# Designing a minibinder against a DUF3850 domain

A helical tyrosine, with a phenylalanine beside it, marks this site on a DUF3850 domain-containing protein from Flavobacteriales. The binder has 70 residues. None of these designs has been made or assayed, so every structure and binding effect is a prediction.

Target sequence: MRVHELKVKQPFYDDLYFQKKSFEVRLNDRNYKKGDILHLKEFPKENFEKQTGLFREVIYILEGGEYGIKKDYVVLGLKKIEIK

Starting binder: MTKEELEEIFGGNSEGMLKVNMELAKKLGKYVLYPDTDDPEYLEELREANPDFKVVGRKSKVDFAAKVLS

In silico complex, binder last:
């Protein structure tokens, strides 16, 4: 399990927070794996580093090259982290 | 865990924040959302959208976490 800090612009940040959005589309520069954690932070934002942000688990990965999605991108399906 | 330790963790370290969030969730039975605001309308809307999360505003987050983890 790895933790990836990612910048998210509005309105997509609030859409994640309010659970209107449950995915991220990203350049696959981090070798994302199912079970990895995203630490999503609003950007731009004053005092960006001090924000708590949002944590989500990667539960699904769609690689690009299909459906009009560029080949070097992925779609990450996200859910809240399960309490064990 | 002290308030000073929590203030440092909430100030930047993703892995530290995740660890604290998971420890809180074990004690509470639900995860905590820490929106960077104390706007009561925003907080209430967030609570309504996230009934399975505890929502704690910016001003209260350190005190809340310290109390639960004490």
């Amino acid at each position: 399990m790895r933790v990836h800090e990612l910048k998210v612009k509005q309105p997509f940040y609030d859409d994640l927070y309010f659970q209107k959005k449950s995915f991220e589309v990203r350049l696959n520069d981090r070798n994302y794996k199912k079970g990895d954690i995203l630490h999503l932070k609003e950007f731009p934002k004053e005092n960006f580093e001090k924000q708590t942000g949002l944590f989500r688990e990667v539960i699904y990965i769609l690689e690009g090259g299909e459906y009009g999605i560029k080949k070097d991108y992925v779609v990450l399906g996200l859910k809240k982290i399960e309490i064990k | 865990m002290t308030k000073e330790e929590l203030e440092e963790i909430f100030g930047g370290n993703s892995e530290g924040m995740l660890k604290v969030n998971m420890e809180l969730a074990k004690k509470l039975g639900k995860y905590v959302l820490y929106p960077d605001t104390d706007d009561p309308e925003y907080l209430e809307e967030l609570r309504e959208a996230n009934p399975d999360f505890k929502v704690v505003g910016r001003k209260s987050k350190v005190d809340f976490a310290a109390k639960v983890l004490s």

Each variant is built from the parent, meaning the best design so far, and all changes are in the binder.

## The strand face and the aromatic pair

The first variant changes Met17 to Glu, Leu18 to Gly and Asp52 to Ser. Met17 rests on target His39, Thr52 and Phe55, Leu18 on target Ile37 and Phe55, and Asp52 pairs with target Lys80. It scores far below the parent, with no reliable binding mode. Stripping hydrophobic cover from the strands is a likely cause.

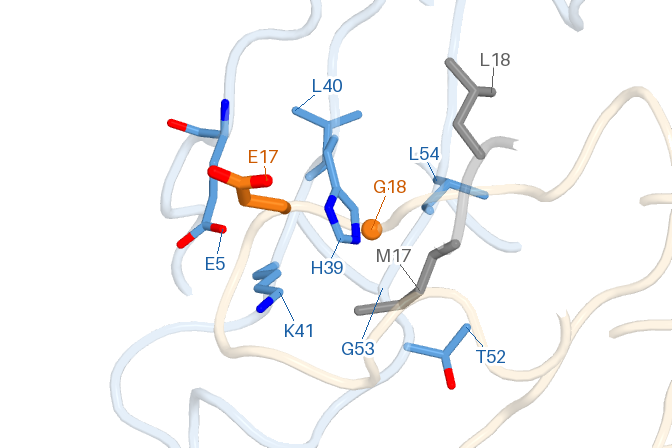
Met17 to Glu and Leu18 to Gly near target His39 and Thr52, overlaid on the parent's pose, with old side chains gray, new ones orange and target residues blue. Each close-up shows one of several predicted models, with close polar atoms joined by dashes; a bond that most other predictions lack is treated as absent in the text.

Next come Met17 to Ala, Tyr31 to Pro and Asp36 to Leu. Tyr31 lies along target Ile81, Glu82 and Ile83, while Asp36 forms a salt bridge with target Lys45. Affinity is expected to drop sharply, and the docking becomes uncertain. Lost packing and a lost charge pair could both contribute.

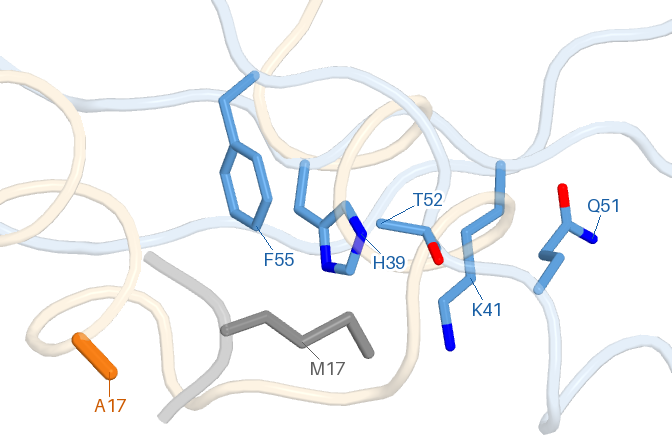
Met17 to Ala near target His39 and Phe55, overlaid on the parent's pose.

Gly12 to Ala is paired with Leu46 to Lys. Gly12 only grazes target Lys41 and Glu49, whereas Leu46 sits against target Tyr17 and Phe18, the aromatic pair. The variant scores far lower and has no dependable pose. A charge may suit those rings poorly, though the loop may also need glycine's flexibility.

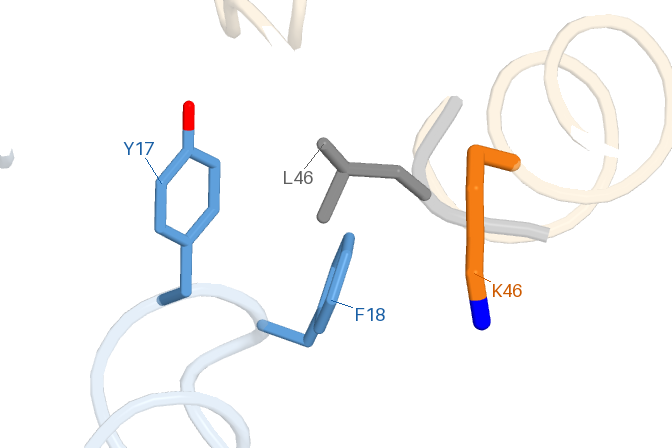
Leu46 to Lys beside target Tyr17 and Phe18.

Another variant combines Phe10 to Ile, Ser14 to Met and Asp52 to Ser. Phe10 brushes target Lys50 through Thr52, Ser14 hydrogen-bonds to target Glu5 and His39, and Asp52 meets target Lys80. This is expected to reduce affinity greatly, leaving the complex ill-defined. Methionine cannot reproduce serine's hydrogen bonds and may crowd the histidine.

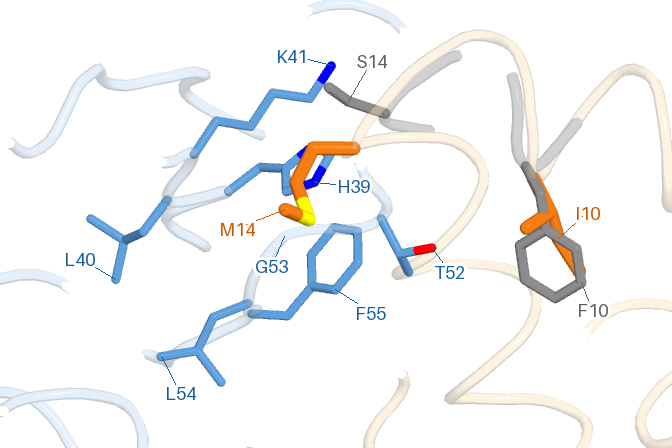
Ser14 to Met and Phe10 to Ile near target His39 and Thr52, overlaid on the parent's pose.

Leu33 to Arg and Lys61 to Gln replace a contact with target Tyr17 and a hydrogen bond to target Thr52, respectively. The pair scores far below the parent, without a convincing arrangement. Arginine may be too long and polar for leucine's place on the ring.

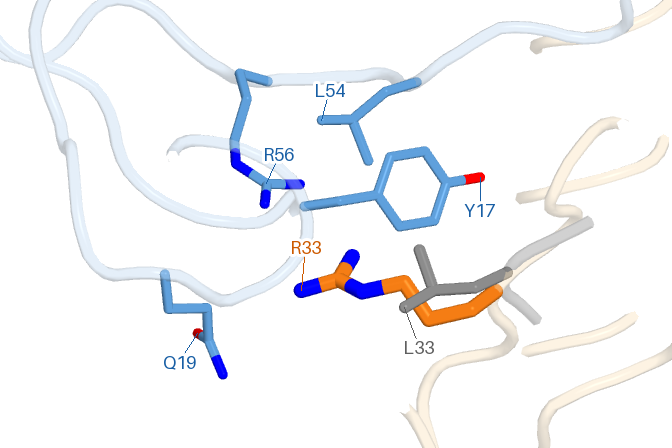
Leu33 to Arg near target Tyr17 and Arg56.

## The target's C-terminal end and neighboring contacts

Gly11 to Ser comes with Tyr31 to Gln. Gly11 skims target Glu49 and Lys50, and Tyr31 covers target Ile81 through Ile83, hydrogen-bonding to the Glu82 backbone. This variant scores above the parent and takes its place. Gln31 bonds to the target's Ile81 backbone and still touches Ile83, while Ser11 remains peripheral. Binder Met22 gains target Ile81, and binder Glu15 loses target Val3. The slimmer amide may fit this edge better, but the serine's share is unknown.

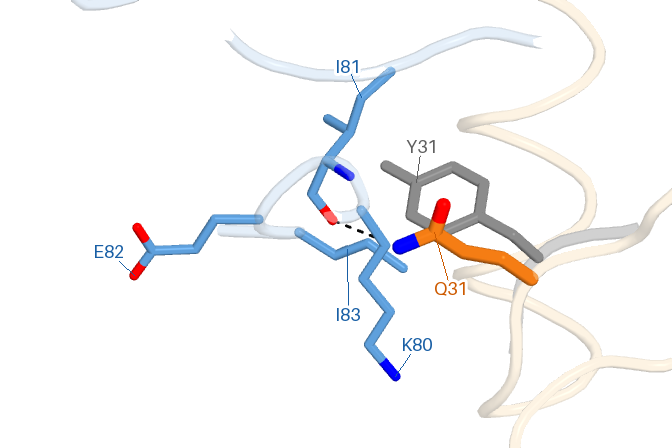
Tyr31 to Gln beside target Ile81 and Ile83.

On this parent, Gln31 to Lys, Asp36 to Ser and Ala49 to Val alter the contacts with target Ile81 and Ile83, Lys45, and Phe18, respectively. A large loss of affinity is expected, and no clear pose emerges. The salt bridge disappears, and branched valine may be awkward in the helix facing Phe18.

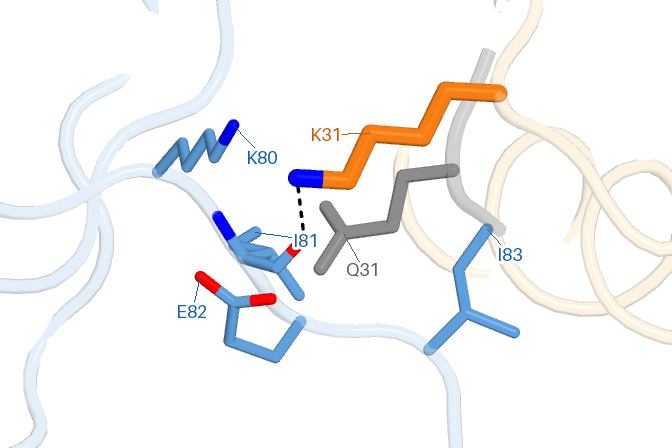
Gln31 to Lys near target Lys80 and Ile81.

Met17 to Tyr, Met22 to Asn and Asp52 to Tyr follow. The old residues touch the target's His39, Thr52 and Phe55 patch, Ile81, and Lys80, in that order. The result scores far lower, with its placement unresolved. A rigid ring may not fit where methionine bends, and asparagine offers isoleucine little nonpolar surface.

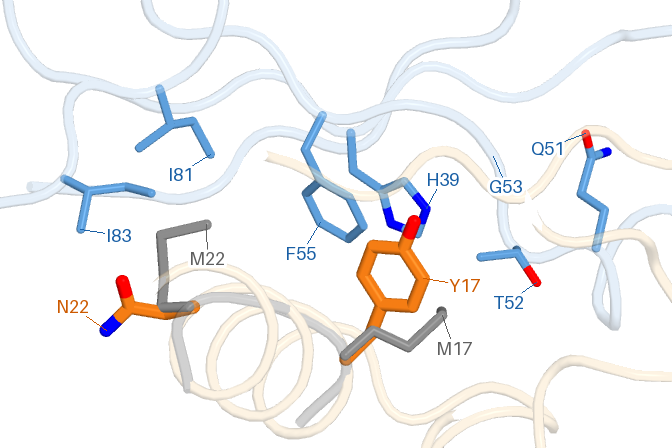
Met17 to Tyr and Met22 to Asn near target Phe55 and Ile81, overlaid on the parent's pose.

Gln31 to Trp is joined by Tyr42 to Arg. Gln31 bonds to the target's Ile81 backbone, while Tyr42 hydrogen-bonds to target Asp14 and leans on Phe18. Together they are expected to reduce affinity substantially. Trp31 packs against Ile81 but loses the hydrogen bond and Ile83. Arg42 keeps Phe18 and makes a salt bridge with Asp14, which apparently does not compensate.

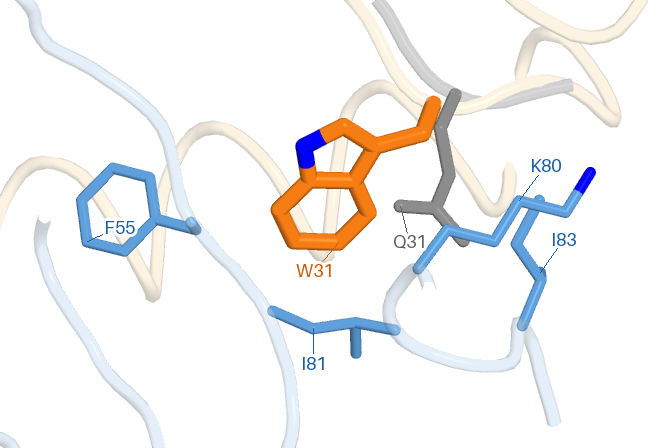
Gln31 to Trp near target Ile81 and Ile83.

Met17 to Lys, Leu46 to Phe and Asp52 to Glu affect the residues facing the target's Phe55 patch, aromatic pair and Lys80. This combination scores far below the parent and finds no trustworthy pose. Burying lysine could be costly, as could the extra bulk at 46.

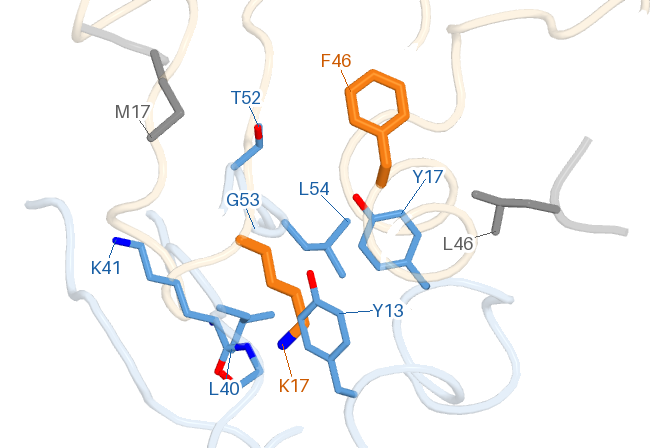
Met17 to Lys and Leu46 to Phe near target Thr52 and Tyr17, overlaid on the parent's pose.

Asn21 to Ala, Leu33 to Ala and Asp52 to Phe remove a glancing contact with target Phe55, packing on target Tyr17 and the salt bridge to target Lys80. Predicted affinity falls steeply, and the binder's position is uncertain. Alanine probably leaves the tyrosine less covered.

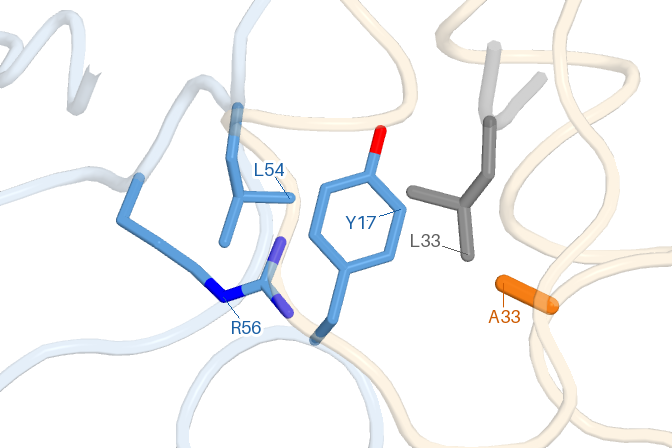
Leu33 to Ala near target Tyr17, overlaid on the parent's pose.

Then come Gln31 to Pro, Tyr34 to Phe and Phe53 to His. Gln31 meets target Ile81 and Ile83, Tyr34 lies on target Thr52 with its backbone bonded to target Tyr17, and Phe53 rests on target Lys80. The variant scores level with the parent, which stays. Phe34 and His53 preserve the old contacts, while Pro31 keeps only Ile83. Binder Met22 loses target Ile81, but binder Glu15 and Asp36 pick up target Val3 and Gln51. Neither the hydroxyl at 34 nor the hydrogen bond at 31 appears indispensable.

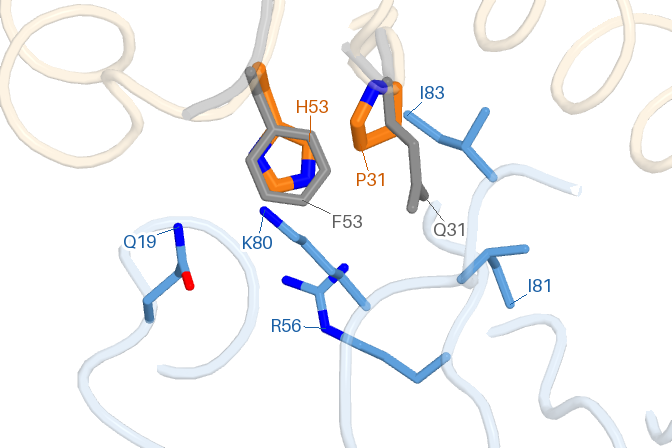
Gln31 to Pro and Phe53 to His near target Ile83 and Lys80.

Gln31 to Glu and Asp52 to Glu change the partners of the target's Ile81 backbone and Lys80. They are expected to reduce affinity by a wide margin. Both side chains switch partners, Glu31 pairing with target Arg56 and Glu52 hydrogen-bonding to target Gln19. Giving up those C-terminal contacts plausibly outweighs the new ones.

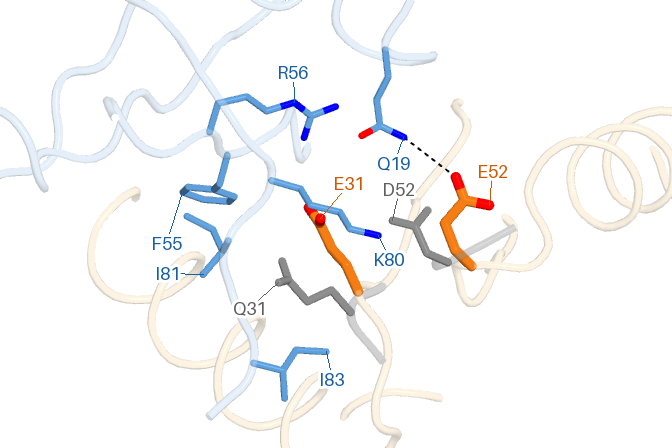
Gln31 to Glu and Asp52 to Glu among target Arg56, Gln19 and Lys80.

## Around target Phe55, Tyr17 and Thr52

Leu18 to Met, Ala25 to Lys and Leu46 to Ala replace residues lying on target Ile37 and Phe55, on Ile83, and on the aromatic pair. The variant scores far lower, with no settled binding mode. Lysine may crowd Ile83, while alanine probably leaves a gap beside the rings.

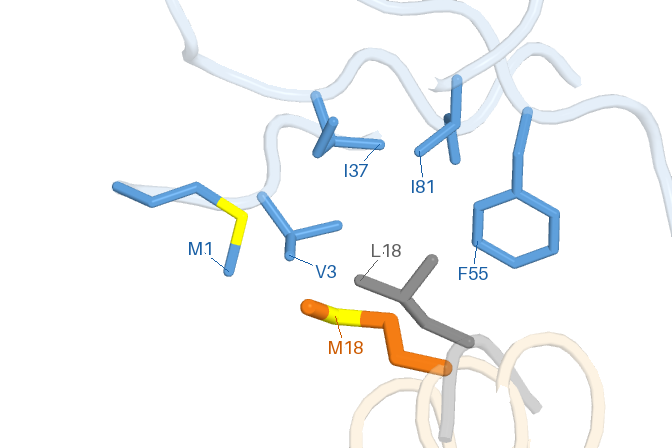
Leu18 to Met near target Ile37 and Phe55, overlaid on the parent's pose.

Pro35 to Phe swaps a residue touching target Tyr17, and Asp52 to Lys reverses the charge facing target Lys80. This is expected to reduce affinity severely, and the pose is unreliable. Charge repulsion and the loss of proline's hold on the loop are both plausible causes.

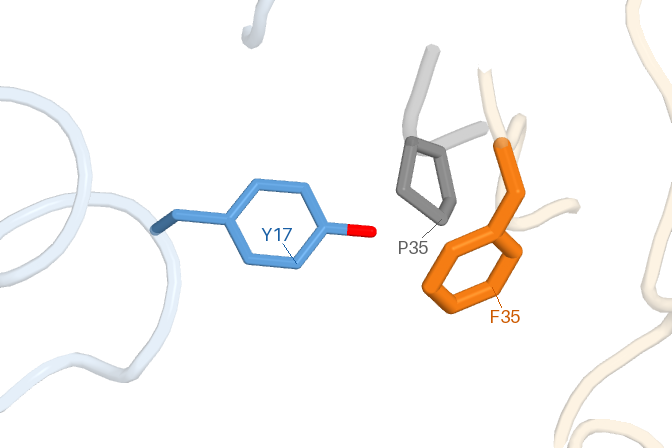
Pro35 to Phe beside target Tyr17.

Gln31 to Tyr restores the original residue at target Ile81 and Ile83, alongside Asp36 to Glu at target Lys45 and Leu46 to Gln at the aromatic pair. The set scores far below the parent and lacks a credible pose. Since the starting design docks with Tyr31, suspicion falls more on the polar residue at 46 or the longer acid at 36.

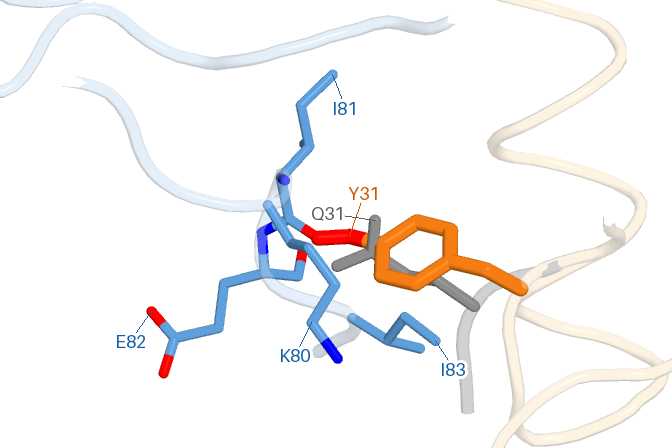
Gln31 to Tyr near target Ile81 and Glu82.

Leu46 to Met accompanies Asn50 to Val. Leu46 touches both target rings, and Asn50 hydrogen-bonds to the target's Tyr17 backbone and to Gln19. Expected affinity is much lower, with the docking in doubt. Valine's side chain cannot make those bonds, which may matter more than the conservative change at 46.

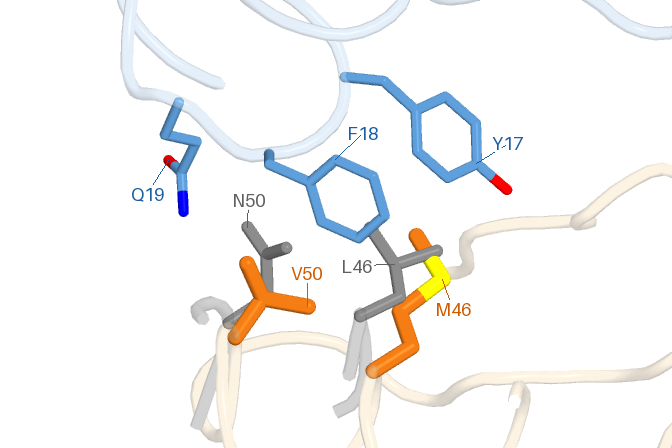
Asn50 to Val and Leu46 to Met beside target Tyr17, Phe18 and Gln19.

Lys30 to Ala, Lys61 to Leu and Ser70 to Ala are tried together. Only Lys61 has a steady target contact, its hydrogen bond to Thr52. The variant is expected to enhance affinity and becomes the parent. Leu61 only grazes Thr52, and neither alanine engages the target. The backbone hydrogen bond from binder Tyr34 shifts from target Tyr17 to Thr52, while binder Gln31 and Asp36 gain target Lys80 and Gln51. The loop may be seated better, but the contacts do not reveal which change is responsible.

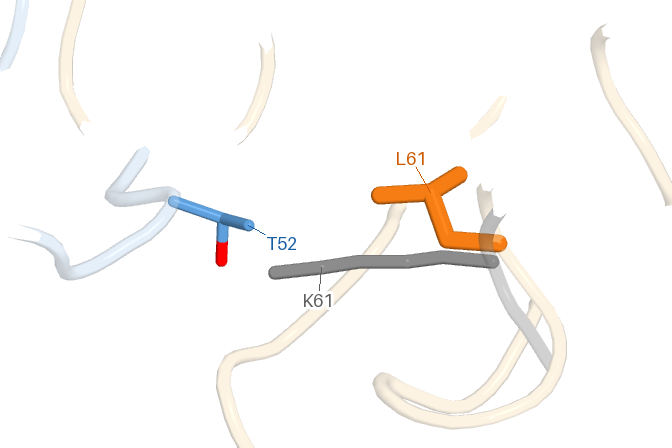
Lys61 to Leu beside target Thr52.

## What the target wants

That design is the best overall and scores far above the start, with a confidently predicted interface. It carries Gly11 to Ser, Lys30 to Ala, Tyr31 to Gln, Lys61 to Leu and Ser70 to Ala.

Final binder: MTKEELEEIFSGNSEGMLKVNMELAKKLGAQVLYPDTDDPEYLEELREANPDFKVVGRKSLVDFAAKVLA

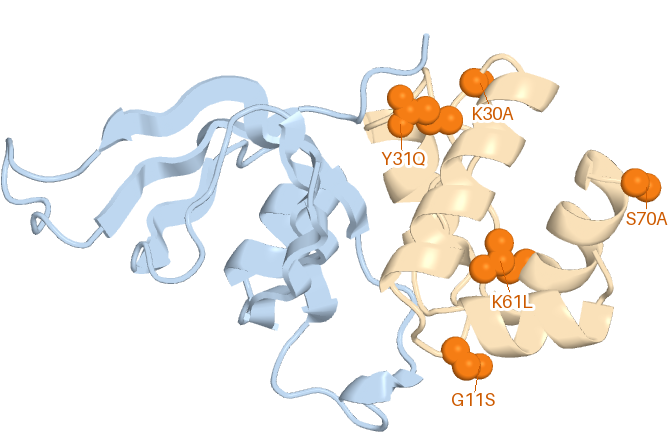
The final complex, with the target pale blue, the binder pale orange and side chains that differ from the start as orange spheres.

Every variant combines changes, so individual preferences are inferred. The predictions favor nonpolar cover on two patches. Binder Met17 and Leu18 lie on the target's strands around Ile37, His39 and Phe55, while binder Leu33, Pro35, Leu46 and Ala49 surround target Tyr17 and Phe18.

They also favor well-placed polar groups: binder Ser14 at target His39, Tyr42 at Asp14, Asn50 at the Tyr17 backbone and Gln19, and the short acids Asp36 and Asp52 at Lys45 and Lys80. Near target Ile83, binder position 31 does best as glutamine, with proline tolerated in one combination. Binder position 61 can do without its hydrogen bond.

On these predictions, avoid putting charge on the nonpolar patches, resizing the residues that cover them, or trading an existing anchor for a new salt bridge. Be most cautious with binder Met17, Leu46 and Asp52, since every variant that changes any of them scores far below its parent.